# Nanobody mutations against the flagellar export chaperone FliS

The target is FliS from Gammaproteobacteria: MLIAGAQDRIAEARGAMERQQVARQGELVGKAISIVDNLRVSLDHSKGGELAGNLGDLYDYMQRRLVEANATSDPAILAEVHGLLGTVREGWEAIPAEFRHSAT

The starting nanobody, numbered sequentially like the target: QVQLVESGGGSVQAGGSLRLSCAASGNTSSLRVMGWFRQGPGKEREGVASIMVLFGPAYYTDSVKGRFTISQDNAKNTIYLQMNSLKPEDTAMYFCAGARRFRKGATDPSDYDYWGRGTQVTVSS

Here is the predicted structure of the unmutated complex.
């Protein structure tokens, strides 16, 4: 749910960027950053071990890339983060249940 | 620290295939990206492929897209480079590299913290 919401905001931001709507672009990128931050802070590091640490660093990377995308109005960076969120979403659903510690 | 050991190099005829392996040991939980670089005679070291640890998005330089595949076995802390349809211009010393931080499709050697000693790949015409 949150992952799809971040992806939707990124897709909307890409559209705003293509139409040169800088204020709307910034609003939508900001919403995407907030959703990714919620994903990061929701990680259970005590139960997730190395996976939670690695995923937390990936969410942090995504936030840094989103800031850069907005500052430079670079739609390729938005596509990169959209794809990373998709990979996380797909990978999370593929993890066997006995290895999943918390669903977010 | 992290130690990287490459294997699988050798000589092959043009059109052939090779599979390189890079086993990581030591503080491997710190790795976020692993990749392959190569250096041909008289050339600068160049990025070939990289992969984000666990989640798997991979990047390839244009000259190897469709021919090379990077993959990972996280249980063994090992990455692989499957090299198909090899060409004489693929001849190089191939190096495994690892980074402690995520980087965009990192092909810049300065983004990598750890390096293997390399394995030679020679493709004859």
């Amino acid at each position: 749910m949150l992952i799809a919401g971040a992806q939707d905001r990124i897709a909307e931001a890409r559209g705003a960027m293509e139409r040169q709507q800088v204020a709307r672009q910034g609003e939508l990128v900001g919403k995407a950053i907030s959703i990714v931050d919620n994903l990061r802070v929701s990680l259970d590091h005590s139960k997730g071990g190395e996976l939670a640490g690695n995923l937390g660093d990936l969410y942090d990377y995504m936030q840094r890339r989103l800031v850069e995308a907005n500052a430079t109005s670079d739609p390729a960076i938005l596509a990169e983060v959209h794809g990373l969120l998709g990979t996380v979403r797909e990978g999370w659903e593929a993890i066997p249940a006995e290895f999943r510690h918390s669903a977010t | 620290q992290v130690q990287l050991v490459e294997s699988g190099g050798g000589s092959v005829q043009a059109g052939g295939s090779l599979r390189l392996s890079c086993a990581a040991s030591g503080n491997t939980s710190s790795l976020r990206v692993m990749g392959w670089f190569r250096q041909g005679p008289g050339k600068e070291r160049e990025g070939v492929a990289s992969i984000m640890v666990l989640f798997g998005p991979a990047y390839y330089t244009d000259s190897v897209k469709g021919r090379f595949t990077i993959s990972q076995d996280n249980a063994k802390n090992t990455i692989y480079l499957q090299m198909n349809s090899l060409k004489p211009e693929d001849t190089a010393m191939y190096f495994c590299a690892g980074a402690r931080r995520f980087r965009k499709g990192a092909t810049d050697p300065s983004d990598y913290d750890y390096w293997g000693r390399g394995t030679q790949v020679t493709v004859s015409s």

All structures and outcomes here are computed rather than measured, and real binding may differ.

## Step 1: Ser29 to Phe, Lys104 to Asp

Changing Ser29 to Phe and Lys104 to Asp gives a much poorer predicted binder than the parent, here the starting nanobody. Ser29 in CDR1 lies against target Glu50, while Lys104 in CDR3 makes a backbone hydrogen bond to target Tyr61 and rests on target Arg65. Asp might seem a better match for that positive charge, but the variant has no reliable binding position, and either mutation could be responsible.

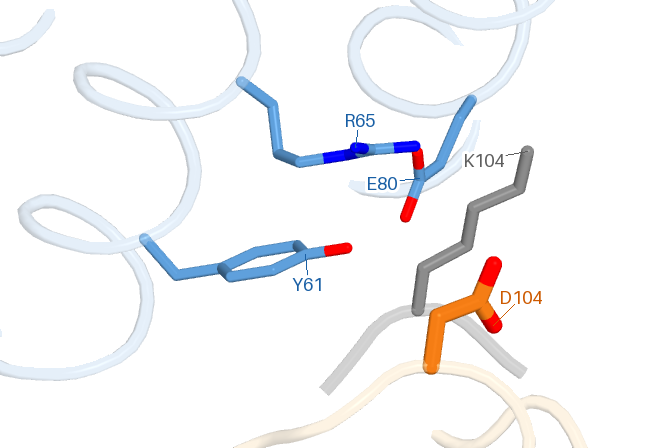
Lys104 to Asp near target Tyr61, Arg65 and Glu80, with the old side chain gray, the new one orange and the target's residues blue. Throughout, dashed lines are the polar contacts of just the one model drawn; a bond that most other predictions lack is treated as absent in the text.

## Step 2: Arg32 to Lys, Lys104 to Phe

With Arg32 changed to Lys and Lys104 to Phe, predicted binding is far poorer. Arg32 in CDR1 touches target Asn54 and forms a salt bridge with target Asp57. Lys keeps the charge but lacks the flat guanidinium group, and Phe104 removes a charge clash with Arg65. Neither can be judged alone, and the complex is too uncertain to show new contacts.

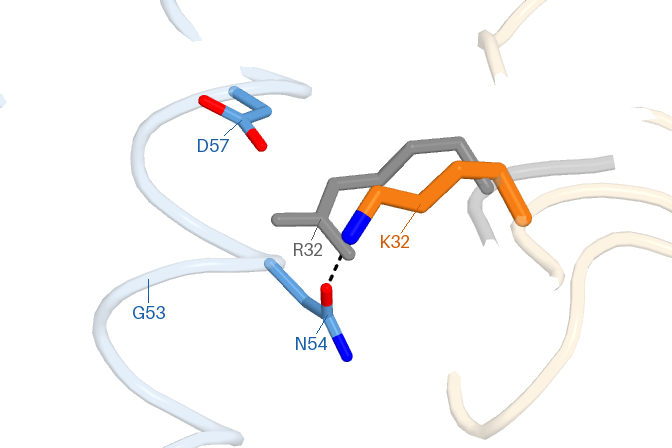
Arg32 to Lys beside target Gly53, Asn54 and Asp57.

## Step 3: Leu54 to Asp, Phe55 to Asp

Replacing both Leu54 and Phe55 with Asp makes a much poorer predicted binder. In the parent's CDR2, Leu54 meets target Leu51 and Asn54, and Phe55 covers target Asn54, Leu55, Leu58 and Val88. Burying two carboxylates on this largely nonpolar helical surface is probably costly, which could explain why no clear binding mode remains.

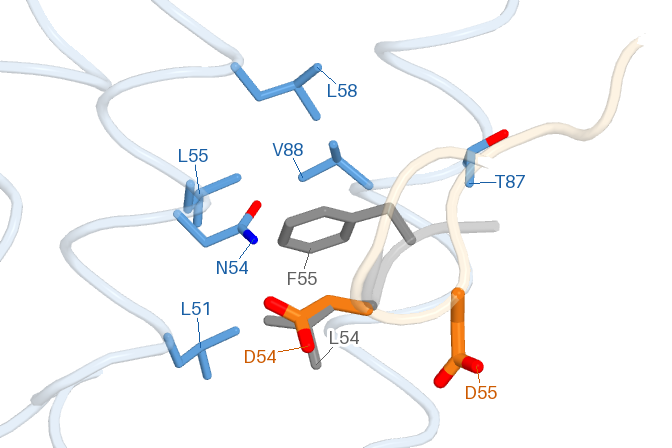
Leu54 to Asp and Phe55 to Asp, overlaid on the parent's pose near target Leu51, Asn54, Leu55 and Leu58.

## Step 4: Leu54 to Ile, Phe55 to Tyr

Leu54 to Ile with Phe55 to Tyr yields a better predicted binder, which becomes the parent. Tyr55 keeps the ring's contacts with target Asn54, Leu55 and Leu58, trades Val88 for Thr87 and adds a hydrogen bond to Asn54. Ile54 only grazes that asparagine and loses Leu51. Elsewhere, the nanobody's Ser29 gains a hydrogen bond to target Glu50. The added polar contacts may account for the gain, though the two mutations are not separated.

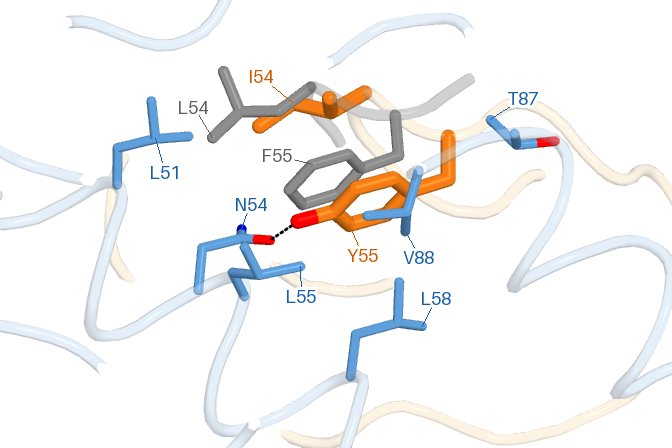
Leu54 to Ile and Phe55 to Tyr among target Asn54, Leu55, Leu58 and Thr87.

## Step 5: Arg32 to Ser, Phe102 to Tyr

The variant carrying Arg32 to Ser and Phe102 to Tyr is a far poorer predicted binder, with no dependable placement on FliS. The parent's Phe102, in CDR3, sits against target Asp57, Leu58 and Tyr61, and its backbone hydrogen bonds to target Arg64. A hydroxyl may fit badly there, but Ser32 also gives up the salt bridge to Asp57.

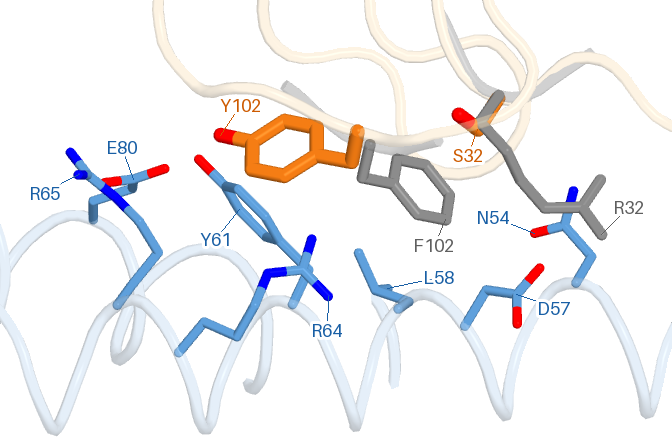
Arg32 to Ser and Phe102 to Tyr, overlaid on the parent's pose near target Asp57, Leu58 and Tyr61.

## Step 6: Ile54 to Thr, Tyr55 to Met

Ile54 to Thr plus Tyr55 to Met is a poorer predicted binder than the parent. Thr54 only brushes target Leu51 and Asn54. Met55 reaches target Leu58, Thr87 and Val88 but loses Leu55 and the hydrogen bond to Asn54. The nanobody's Val53 backbone now bonds to that asparagine and its Pro57 meets Thr87, while Ser29 loses its hydrogen bond to Glu50. A flexible chain seems to be only a partial substitute for the ring, although Thr54 may contribute.

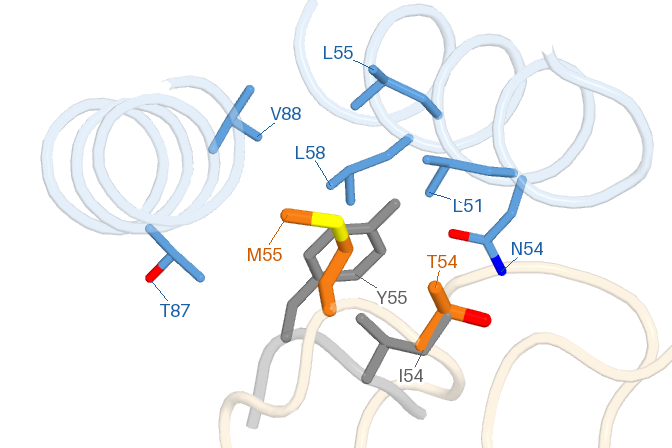
Ile54 to Thr and Tyr55 to Met beside target Asn54, Leu58, Thr87 and Val88.

## Step 7: Ser29 to Asp, Arg32 to Glu

Predicted binding becomes much poorer when Ser29 changes to Asp and Arg32 to Glu. Their partners in the parent, target Glu50 and Asp57, are both acidic. Repulsion likely replaces a hydrogen bond and a salt bridge, and the nanobody finds no convincing position.

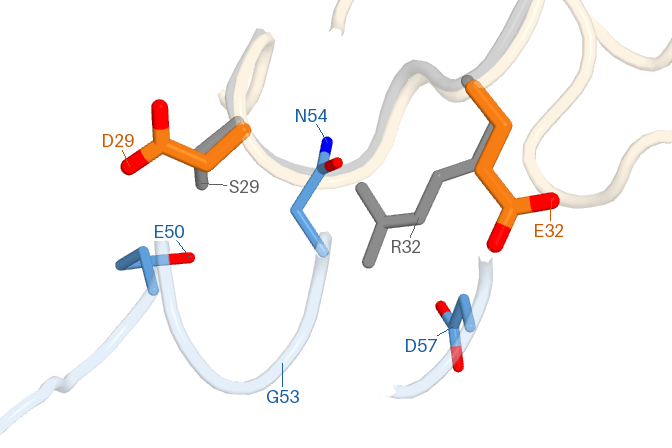
Ser29 to Asp and Arg32 to Glu, overlaid on the parent's pose near target Glu50 and Asp57.

## Step 8: Arg32 to Leu, Phe102 to Tyr

Arg32 to Leu together with Phe102 to Tyr produces a far poorer predicted binder whose orientation is uncertain. Leu offers nonpolar bulk that Ser lacks but still cannot pair with target Asp57. Because Tyr102 again accompanies the loss of Arg32, its own effect stays unknown.

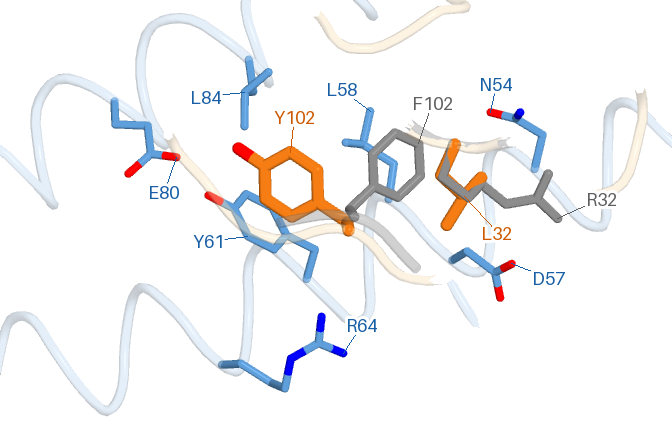
Arg32 to Leu and Phe102 to Tyr, overlaid on the parent's pose near target Asn54, Asp57 and Tyr61.

## Step 9: Ile54 to Val, Tyr55 to Leu

A much poorer predicted binder results from Ile54 to Val and Tyr55 to Leu, and its pose is unreliable. Both side chains are hydrophobic but smaller than before. Leu55 may be too short to span the surface from target Asn54 to Thr87 as Tyr does, and its side chain cannot hydrogen bond. Hydrophobicity alone appears insufficient in this part of CDR2.

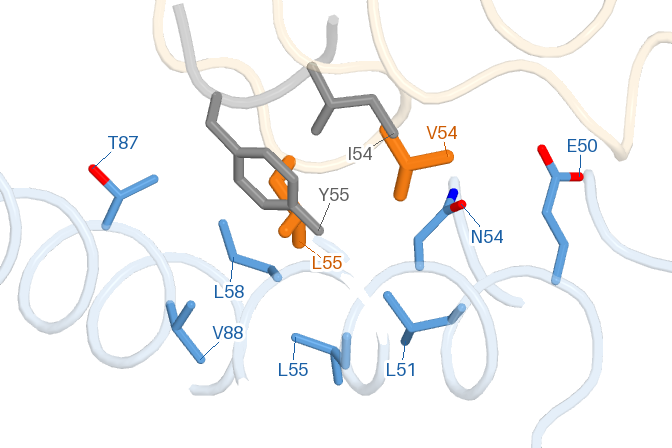
Ile54 to Val and Tyr55 to Leu near target Leu51, Asn54, Leu58 and Thr87.

## Step 10: Ser29 to Arg, Leu31 to Phe

Mutating Ser29 to Arg and Leu31 to Phe, both in CDR1, leaves a poorer predicted binder. Arg29 forms a salt bridge with target Glu50 in place of the serine's hydrogen bond, and Phe31 skims target Asn54 just as Leu does. These contacts do not explain the decline, but they show that a new salt bridge need not improve a design.

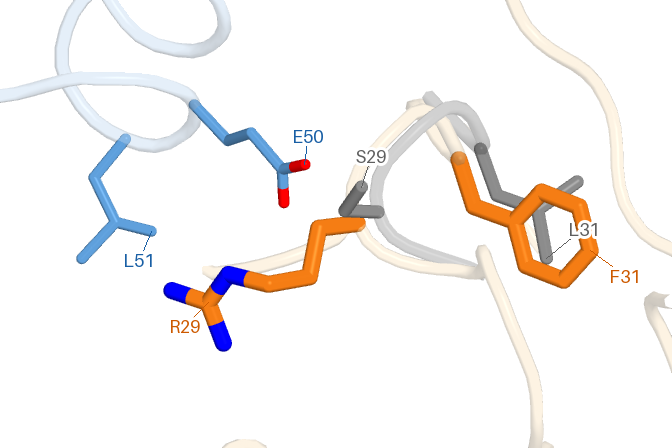
Ser29 to Arg and Leu31 to Phe near target Glu50 and Leu51.

## Step 11: Arg32 to Lys, Phe102 to Asn

Arg32 to Lys with Phe102 to Asn is a far poorer predicted binder, lacking a well-defined complex. Small, polar Asn is unlikely to replace the ring's packing against target Leu58 and Tyr61. Lys32 may also pair less well with target Asp57, so both of that aspartate's nanobody neighbours are disturbed at once.

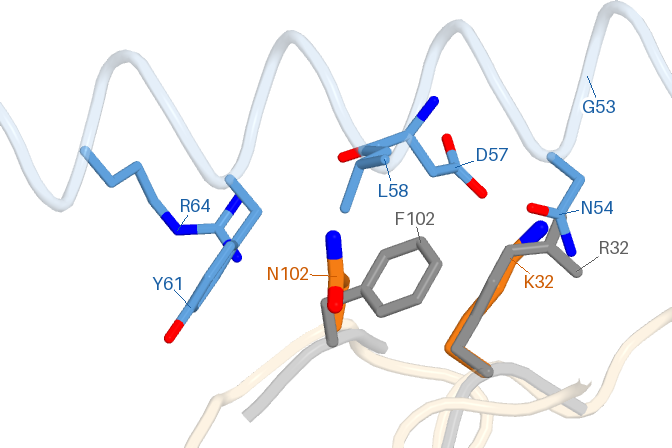
Arg32 to Lys and Phe102 to Asn, overlaid on the parent's pose near target Asp57, Leu58 and Tyr61.

## Step 12: Arg32 to Phe, Tyr55 to Gln

Swapping Arg32 for Phe and Tyr55 for Gln makes predicted binding much poorer, and no trustworthy pose emerges. Phe32 has no charge to offer target Asp57. Gln55 could in principle hydrogen bond to target Asn54, but presents little nonpolar surface to target Leu55 and Leu58. Either loss might be enough.

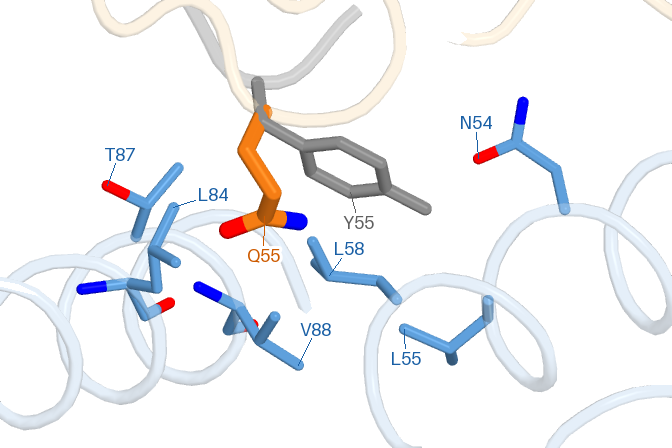
Tyr55 to Gln, overlaid on the parent's pose near target Asn54, Leu55 and Leu58.

## Step 13: Ser29 to Lys, Lys104 to Trp

The combination of Ser29 to Lys and Lys104 to Trp is a far poorer predicted binder. Lys29 could complement target Glu50, and Trp104 removes the like charge beside target Arg65, yet the nanobody cannot be placed with confidence. The parent's contacts offer no clear reason.

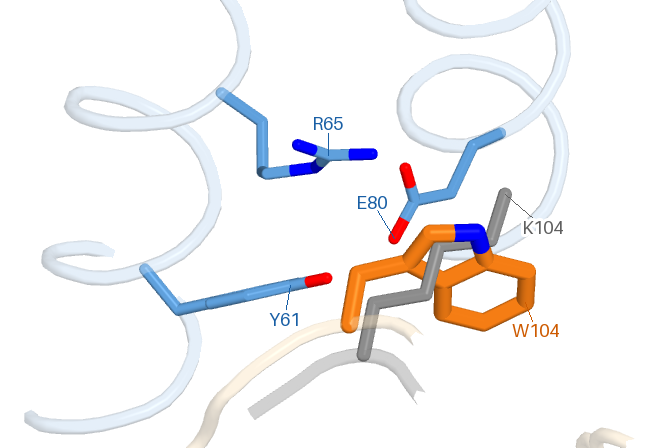
Lys104 to Trp, overlaid on the parent's pose near target Tyr61, Arg65 and Glu80.

## Step 14: Tyr55 to Trp, Arg103 to Gln

Tyr55 to Trp and Arg103 to Gln give a better predicted binder, and both are carried forward. Trp55 keeps a hydrogen bond to target Asn54 and contacts with target Leu55, Leu58 and Thr87, while extending to Leu51 and Val88. In CDR3, Gln103 touches target Tyr61 as lightly as Arg does, and Phe102 gains a contact with Asn54. The indole's wider coverage is a plausible cause, though removing a positive charge near target Arg64 and Arg65 may also help.

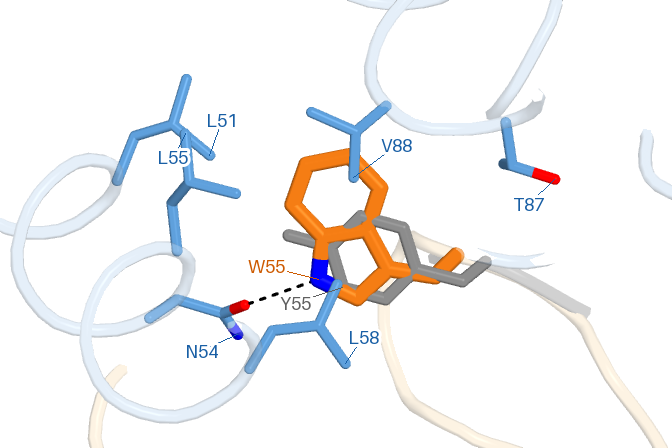
Tyr55 to Trp among target Leu51, Asn54, Leu55, Leu58, Thr87 and Val88.

## Step 15: Ile51 to Met, Phe102 to Trp

Against the new parent, Ile51 to Met with Phe102 to Trp is a much poorer predicted binder, without a settled position. Ile51 in CDR2 makes no consistent target contact, so any effect there is probably indirect. Trp102 may be too large for the space Phe fills between target Asn54, Asp57, Leu58 and Tyr61.

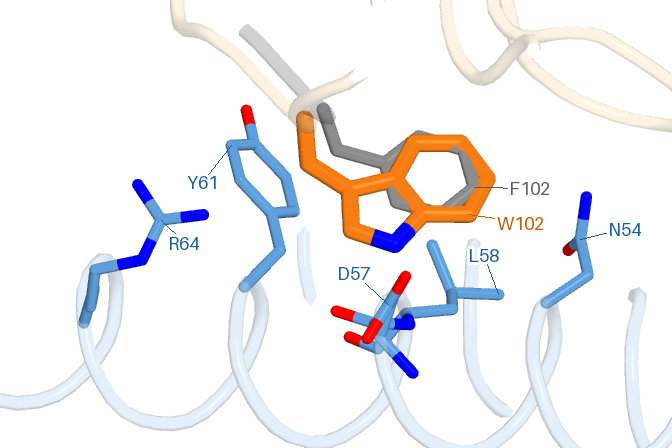
Phe102 to Trp, overlaid on the parent's pose near target Asp57, Leu58 and Tyr61.

## Step 16: Ile54 to Thr, Phe102 to Leu

Changing Ile54 to Thr and Phe102 to Leu results in a far poorer predicted binder with an ill-defined interface. Ile54 rests on target Asn54 in the parent, and Thr there is compatible with a defined pose in step 6. Suspicion therefore leans toward Leu102, which lacks a flat ring to set against target Tyr61.

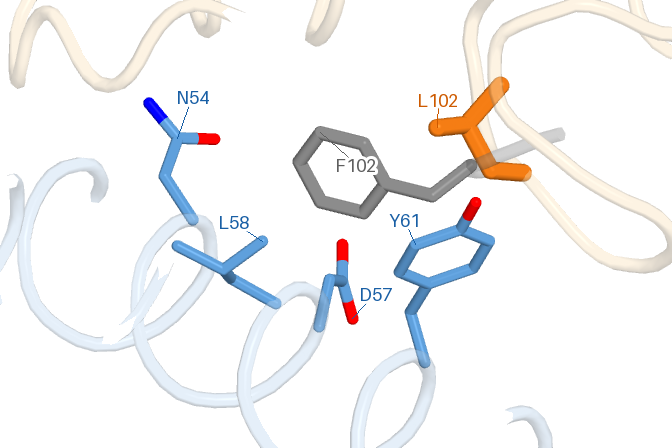
Phe102 to Leu beside target Asn54, Asp57, Leu58 and Tyr61.

## The resulting design and what FliS favors

The best design comes from step 14 and differs from the start by Leu54 to Ile, Phe55 to Trp and Arg103 to Gln. It is a far better predicted binder than the starting nanobody, with a confidently modelled interface.

Its sequence is: QVQLVESGGGSVQAGGSLRLSCAASGNTSSLRVMGWFRQGPGKEREGVASIMVIWGPAYYTDSVKGRFTISQDNAKNTIYLQMNSLKPEDTAMYFCAGARRFQKGATDPSDYDYWGRGTQVTVSS

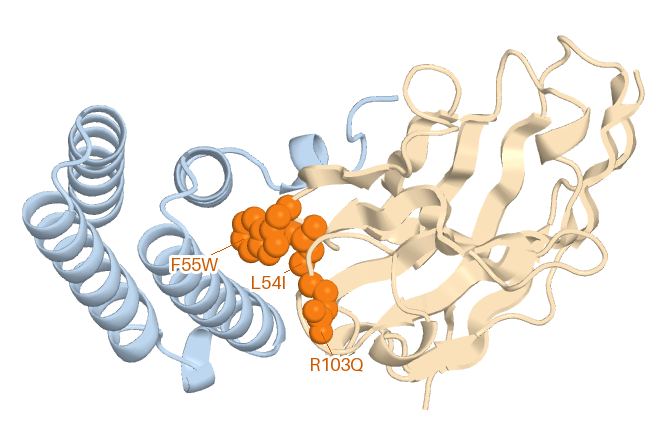
The final complex, with FliS pale blue, the nanobody pale orange and the side chains that differ from the start as orange spheres.

The predictions favor an interface carried by nanobody positions 32, 55 and 102. Position 55 suits a large aromatic side chain that covers the patch around target Leu55 and Leu58 and hydrogen bonds to target Asn54, with Trp in the best design. Position 32 favors Arg, paired with target Asp57, and position 102 favors Phe against target Leu58 and Tyr61. Every variant that replaces either is a much poorer predicted binder, although each also carries a second mutation.

Around this core, the predictions support keeping Ser29 by target Glu50, Met52 on target Tyr61, Ile54 on target Asn54 and Pro57 on target Leu84. They argue against acidic residues facing Glu50, Asp57 or the nonpolar patch, and against nonaromatic residues at position 55. The nanobody's Arg101 and Lys104 remain close to like charges on target Arg64 and Arg65, but Arg101 is untested, and no variant replacing Lys104 keeps a reliable pose.